# A nanobody against head decoration protein: design review

The nanobody covers a patch of β-strands and adjoining loops on head decoration protein. Glycines and alanines leave backbone accessible there, among polar and charged side chains. All structures and effects on binding described here are computed, not measured.

Target sequence: MPVRTFVLSQGLVRAVWPAKLADETVDYAVDWTARLAAGDAIGASTFELPKGLVSPKASNTDKVATVWISGGAAGQAYEIVNRVTTAKGAELAQAIRLRVKTR

Starting nanobody: QVQLVETGGGLVQPGGSLRLSCAASGFTISDYMMGWARQVPGKGLEWVSRITKVGNIFYQDSVKGRFTISRDNAKSTVYLQMNSLKPEDTAVYYCAKIDYENGKSRTLWGQGTQVTVSS

Predicted complex (target, then binder):
């Protein structure tokens, strides 16, 4: 299941998830391990979805935030933002690109 | 309706112990990071301890080794065991539920319970 998980690295990295079909509901994730301070953890997580995408569900572990995404128009690219509050009090954000493909 | 109700505060001598309880209703506590904060007289509100959804625990340095946060998911209750209390621990203690609303961090607070540590 790692194919739909974006694993963060140190520094600014443009993140891309694998494309989905318009009629699929697909789970995607962000692995925050590299951006969390030593011994820190995700406390709360939210995903900001642009118009056209909907999420029936989101969850997180101490290191990984997950969102299920449905909808989108074929041929469109979208930017999703994952925002986390960590257990040590940091506020972090990551933008991820998602394309909705034909077929 | 979401509610947090703190109990267990009181007056205690230095070196004593208290156990605070936070009864939660209207939500499942294991779905959220929960915590305790305190309002010390003459200071702002400060975090004391947080427990993540999966049970990872964090403490402010000044209470580490003396305070223990725990939760009982079946009773929908978060606890703060406070040992070796010092006068500096005198404060109103608040239970907290940490979440997001409209993309912004949002904390829901209980009504607070007074802890007074005095000879």
């Amino acid at each position: 299941m790692p194919v739909r998980t974006f694993v963060l690295s140190q520094g600014l990295v443009r993140a891309v998830w694998p494309a989905k079909l318009a009629d699929e509901t697909v789970d995607y994730a962000v692995d925050w391990t590299a951006r969390l301070a030593a011994g820190d953890a995700i406390g709360a997580s939210t995903f900001e979805l642009p118009k056209g995408l909907v999420s029936p569900k989101a969850s997180n572990t101490d290191k990984v935030a997950t969102v299920w995404i449905s909808g989108g128009a074929a041929g469109q690219a979208y930017e999703i933002v994952n925002r986390v509050t960590t257990a040590k009090g940091a506020e972090l954000a990551q933008a991820i690109r998602l394309r909705v493909k034909t077929r | 309706q979401v509610q947090l109700v703190e109990t267990g505060g009181g007056l205690v001598q230095p070196g004593g112990s208290l156990r605070l309880s936070c009864a939660a209703s209207g939500f499942t506590i294991s779905d959220y990071m929960m915590g305790w904060a305190r309002q010390v007289p003459g200071k702002g509100l400060e975090w004391v301890s947080r427990i993540t959804k999966v049970g990872n625990i964090f403490y402010q340095d000044s209470v580490k080794g003396r305070f223990t946060i725990s939760r009982d998911n079946a009773k929908s209750t978060v606890y703060l065991q406070m040992n070796s209390l010092k006068p500096e621990d005198t404060a109103v203690y608040y239970c907290a539920k940490i979440d997001y609303e409209n993309g912004k961090s949002r904390t829901l607070w209980g009504q607070g319970t007074q802890v007074t540590v005095s000879s």

Numbering is sequential along each chain, not an antibody scheme. The binder's CDR2 meets target G39–A41, N60, D62 and T86–K88. CDR1 touches target G43 and A87, while CDR3 lies across target A44–T46, R83–T85 and E91. Each mutant is built on and compared with the baseline, the best design so far.

## 1. Y100A

In CDR3, binder Y100 rests on target A44, S45, T46, R83 and V84, hydrogen-bonding to T85, E91 and the V84 and T85 backbone. Alanine is predicted to be harmless, but is not adopted. It touches only target A44 and T46, so the contacts do not explain the tolerance.

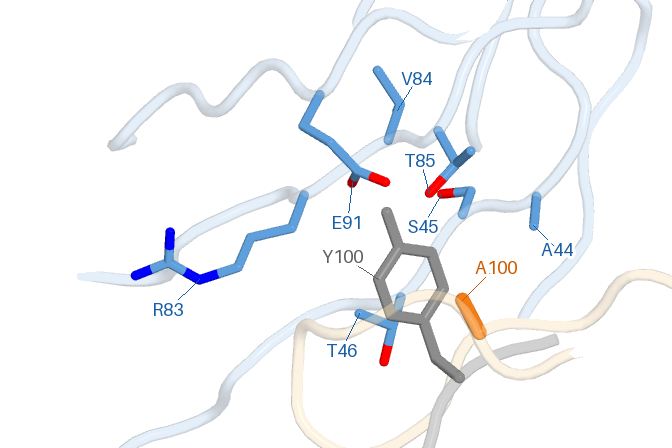
Y100A with the old side chain in gray, the new in orange, and target A44–T46, R83–T85 and E91 in blue. In every panel, a dashed line is a polar contact in that particular model; the description keeps to bonds found in a majority of the models.

## 2. T52M

Binder T52, in CDR2, hydrogen-bonds to target D62. With methionine, computed binding goes down, and threonine stays. No reliable pose emerges. The long, flexible side chain may fit too poorly to repay the loss of the hydroxyl.

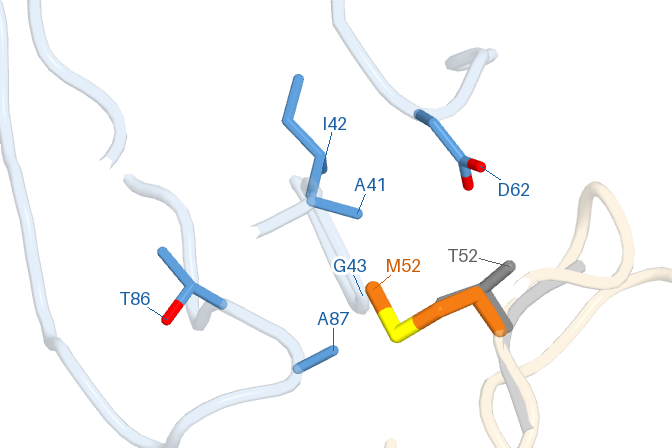
T52M overlaid on the baseline pose, near target A41–G43, D62, T86 and A87.

## 3. G103D

Binder G103, in CDR3, grazes target T46, E48 and R83. Aspartate is predicted to be harmful and is dropped. The mutant's placement is uncertain, but repulsion from target E48 or reduced loop flexibility could be responsible.

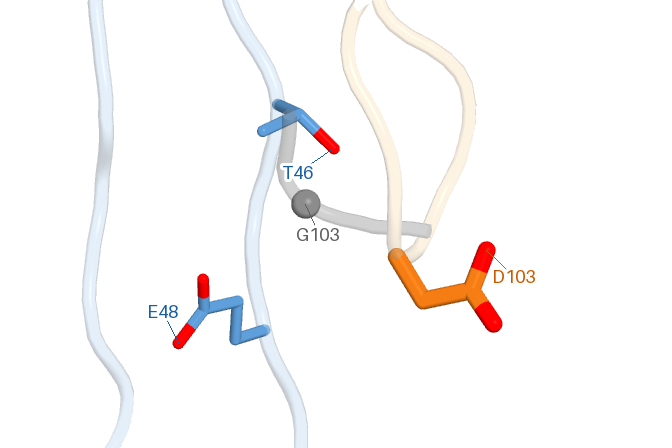
G103D overlaid on the baseline pose, beside target T46 and E48.

## 4. M33Y + F58H

Binder M33, in CDR1, contacts target G43 and A87, while F58, in CDR2, covers target G39–A41, A87 and K88. The pair is inferior by the score, so the baseline stands. There is no dependable pose to inspect. A bulkier residue at 33 or a more polar ring at 58 might disturb packing.

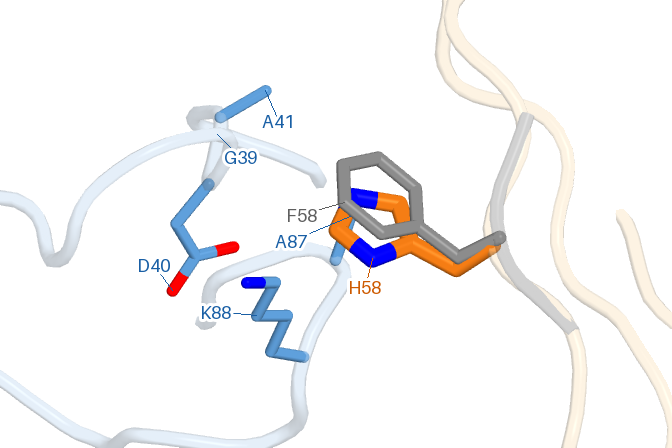
F58H overlaid on the baseline pose, with target G39–A41, A87 and K88.

## 5. T52S + F58Q

These edits alter binder T52, a partner of target D62, and remove the ring covering target G39–A41, A87 and K88. Predicted affinity falls, and neither is kept. The binding geometry is unresolved. Losing the flat hydrophobic face is a plausible cause, though serine may contribute.

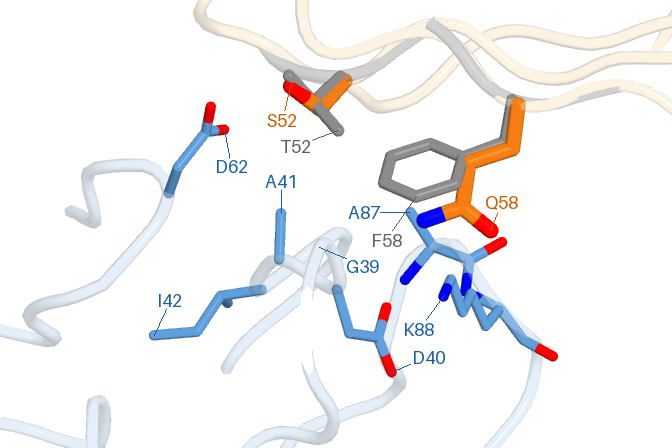
T52S + F58Q overlaid on the baseline pose, with target G39–I42, D62, A87 and K88.

## 6. Y100Q

Glutamine replaces the binder tyrosine spanning target A44–T46, R83–T85 and E91. Computed binding is about level, and tyrosine stays. Q100 keeps the same packing partners and bonds to target T85 and E91, but not the backbone bonds. Binder T52 gains packing against target D62, binder S105 bonds to target E91, and binder R50 releases the target T86 backbone. These changes may roughly cancel.

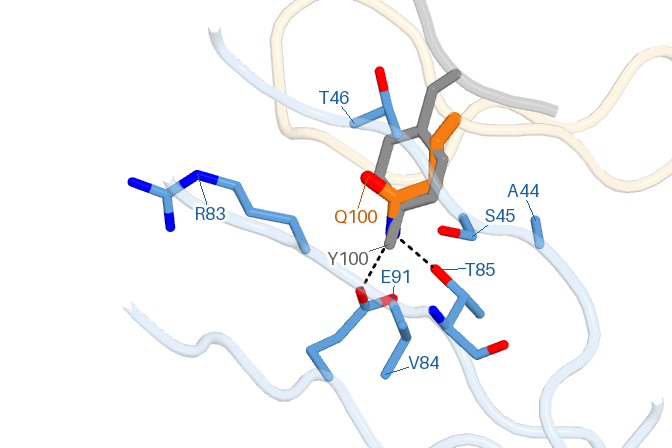
Y100Q against target A44–T46, R83–T85 and E91.

## 7. V54S

Binder V54, in CDR2, sits against target D62. With serine, predicted affinity rises sharply, and this mutant becomes the baseline. S54 hydrogen-bonds to that aspartate, although binder R50 loses its bond to the target T86 backbone. A carboxylate is probably better served by a hydroxyl donor than by methyl groups that screen it from water.

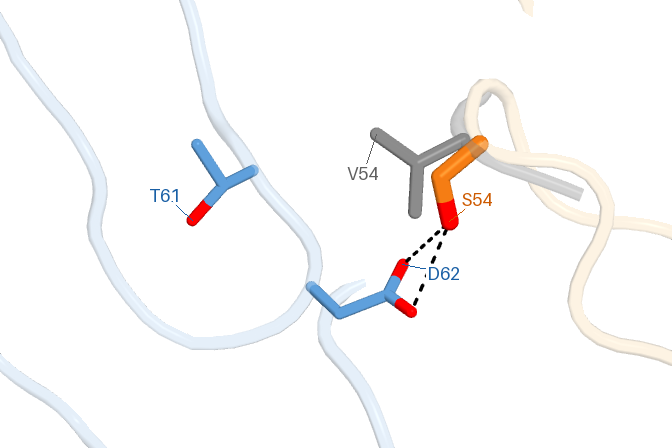
V54S beside target T61 and D62.

## 8. T52L + D99A

Binder T52 bonds to target D62, and D99, in CDR3, only brushes target A44. Together the edits are predicted to strengthen binding, and both carry forward. L52 leans on target A87, which binder M33 leaves. A99 remains peripheral, and binder S105 gains a bond to target T85.

With binder S54 and N56 both serving target D62, position 52 may be free to turn hydrophobic. The earlier methionine differs in shape and lacks S54 as a neighbour.

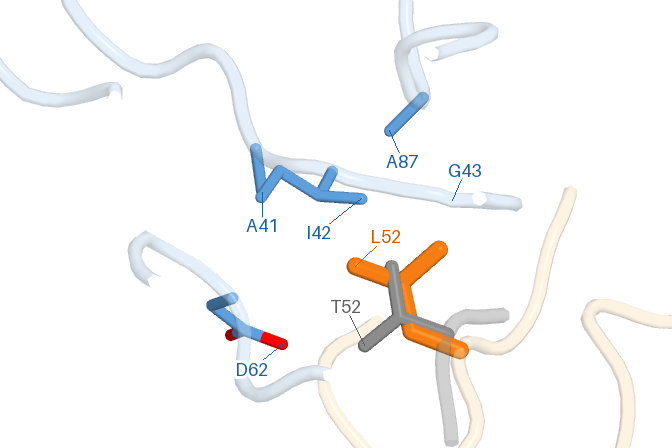
T52L among target A41–G43, D62 and A87.

## 9. A99D

This edit restores aspartate where binder A99 skims target A44. Predicted affinity is essentially unchanged, and alanine remains. D99 makes the same marginal contact, and binder S105 loses its bond to target T85. That bond therefore seems dispensable, and T52L appears to account for the preceding gain.

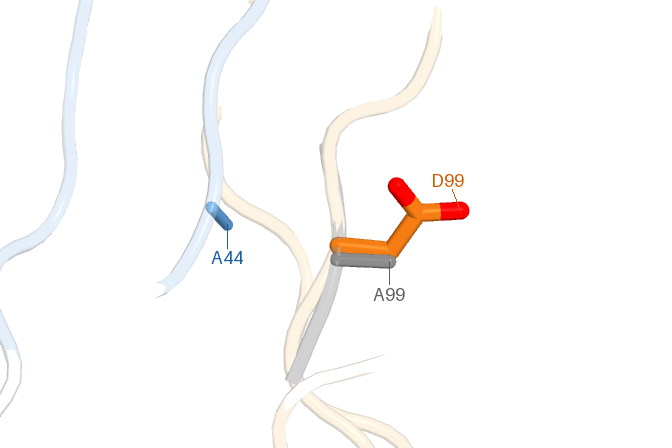
A99D next to target A44.

## 10. K53A + N56Q

In CDR2, binder K53 and N56 hydrogen-bond to target N60 and D62, respectively. The pair is predicted to weaken binding and is set aside. A53 has no stable partner, and Q56 only grazes target G39, A41 and D62. Binder M33 regains target A87, while binder S105 loses target T85. The two missing CDR2 bonds likely explain the decline, in unknown proportions.

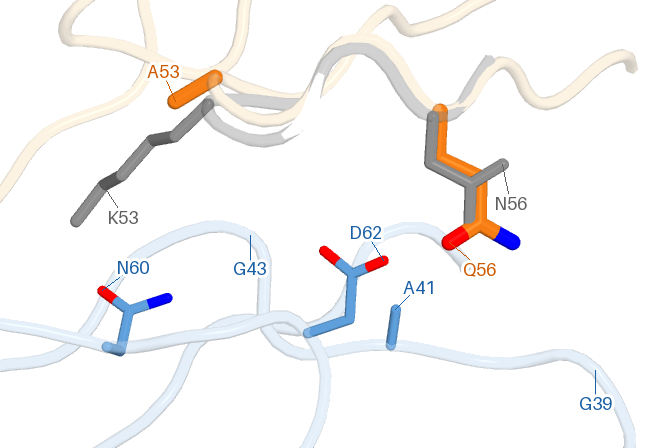
K53A + N56Q with target G39, A41, G43, N60 and D62.

## 11. R50K

Binder R50, in CDR2, donates a hydrogen bond to the target A87 backbone. Lysine is superior by the score and joins the baseline. It keeps the bond and adds packing against the same alanine. Its slimmer tip may settle against this loop more easily than a broad guanidinium group, with the same positive charge.

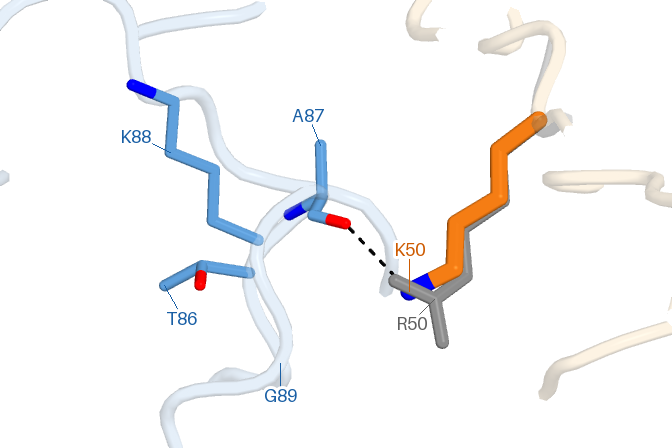
R50K alongside target T86–G89.

## 12. Y100N

Binder Y100 now lies over target A44–T46 and R83–T85, with its hydrogen bonds intact. Computed binding goes down with asparagine, so tyrosine is retained. N100 contacts target A44 and T46 and bonds to T46 and T85. Binder M33 picks up target A87, and binder S105 releases target T85. The amide seems too short to reach target R83, V84 and E91.

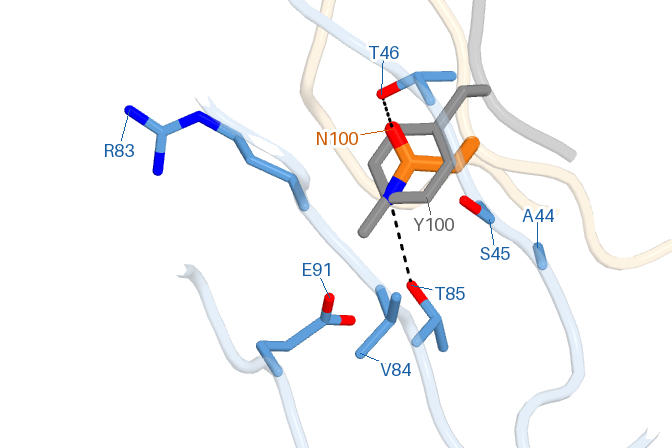
Y100N facing target A44–T46, R83–T85 and E91.

## 13. K50S

Binder K50 rests against target A87 and bonds to its backbone. With serine, predicted affinity falls steeply, and lysine stays. S50 keeps the bond but not the packing. Binder K53, S54 and Y100 lose bonds to target N60, D62 and the V84 backbone, respectively. Binder W47 now touches target K88 and G89, and binder M33 touches target A87. The short side chain may let the nanobody shift, straining distant contacts.

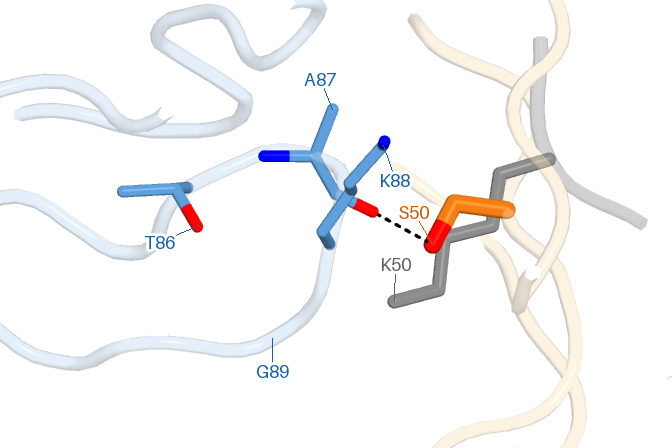
K50S alongside target T86–G89.

## 14. S54G + F58M

Binder S54 bonds to target D62, and binder F58 covers target G39–A41, A87 and K88. This mutant is far inferior by the score and goes no further. It cannot be placed with confidence. Removing both a donor and an aromatic face may undermine CDR2, but neither edit is tested alone.

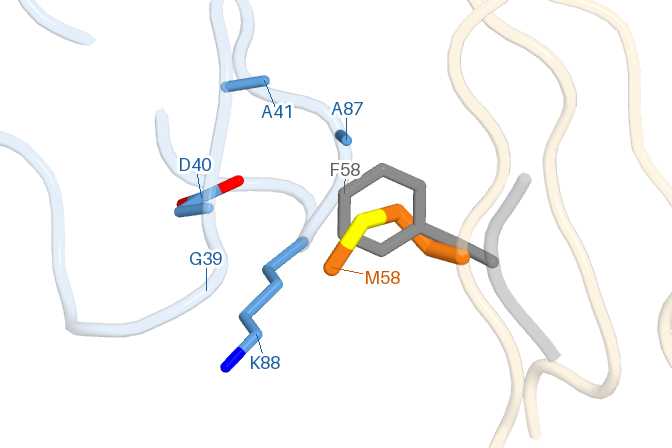
F58M with target G39–A41, A87 and K88.

## 15. S54N

An amide replaces the binder hydroxyl that bonds to target D62. The edit is predicted to be very harmful, and serine is kept. The nanobody adopts a different pose, with N54 faintly touching target T85, G89 and E91. Asparagine can also donate hydrogen bonds, so size or geometry probably matters at the original site.

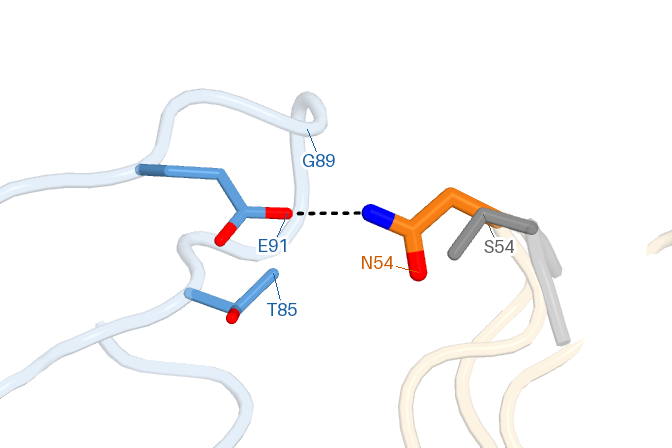
S54N with the old binder overlaid on the new pose, near target T85, G89 and E91.

## 16. Y100T

Threonine replaces the binder ring that bridges target A44–T46, R83–T85 and E91. Computed binding goes down markedly, leaving the baseline in place. T100 touches only target A44 and T46, without hydrogen bonds. Binder M33 and S105 gain packing against target A87 and T85, respectively, while binder F58 loses target A41.

Lost reach is only a partial explanation, since alanine makes the same two contacts and is tolerated in the starting design. Threonine's β-branching or the altered baseline may matter.

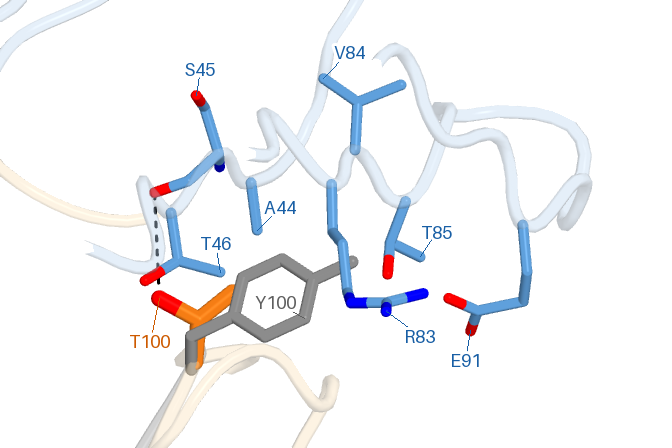
Y100T against target A44–T46, R83–T85 and E91.

## What the target wants

The best design is R50K + T52L + V54S + D99A, far superior to the start by the score and with a confidently predicted interface.

Final nanobody: QVQLVETGGGLVQPGGSLRLSCAASGFTISDYMMGWARQVPGKGLEWVSKILKSGNIFYQDSVKGRFTISRDNAKSTVYLQMNSLKPEDTAVYYCAKIAYENGKSRTLWGQGTQVTVSS

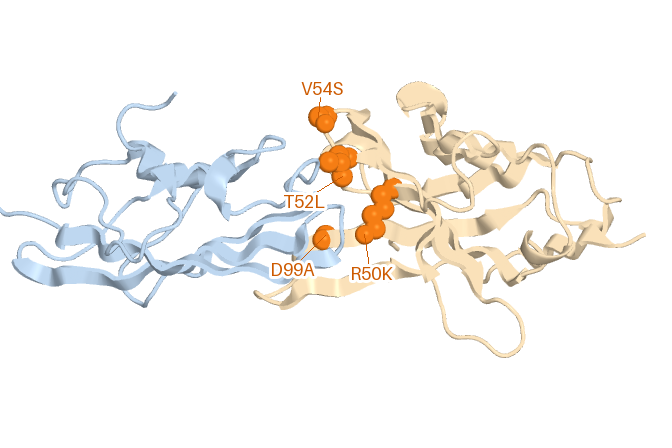
The final complex, with the target pale blue, the binder pale orange and side chains that differ from the start as orange spheres.

The predictions favor a CDR2 with polar groups toward target D62 and N60: a small hydroxyl at binder 54, supported by asparagine at 56 and lysine at 53. Against target A87 they favor packing from binder L52, at least alongside S54, and from binder K50, which also bonds to the backbone. Phenylalanine appears to suit binder 58, though every replacement comes with a second edit. Across the strands, tyrosine at binder 100 outranks asparagine and threonine in the final background, while binder 99 accepts alanine or aspartate.

On the binder, the predictions disfavor valine or asparagine at 54, serine at 50, aspartate at 103, methionine at 52 in the starting background, and giving up the bonds from 53 and 56 together.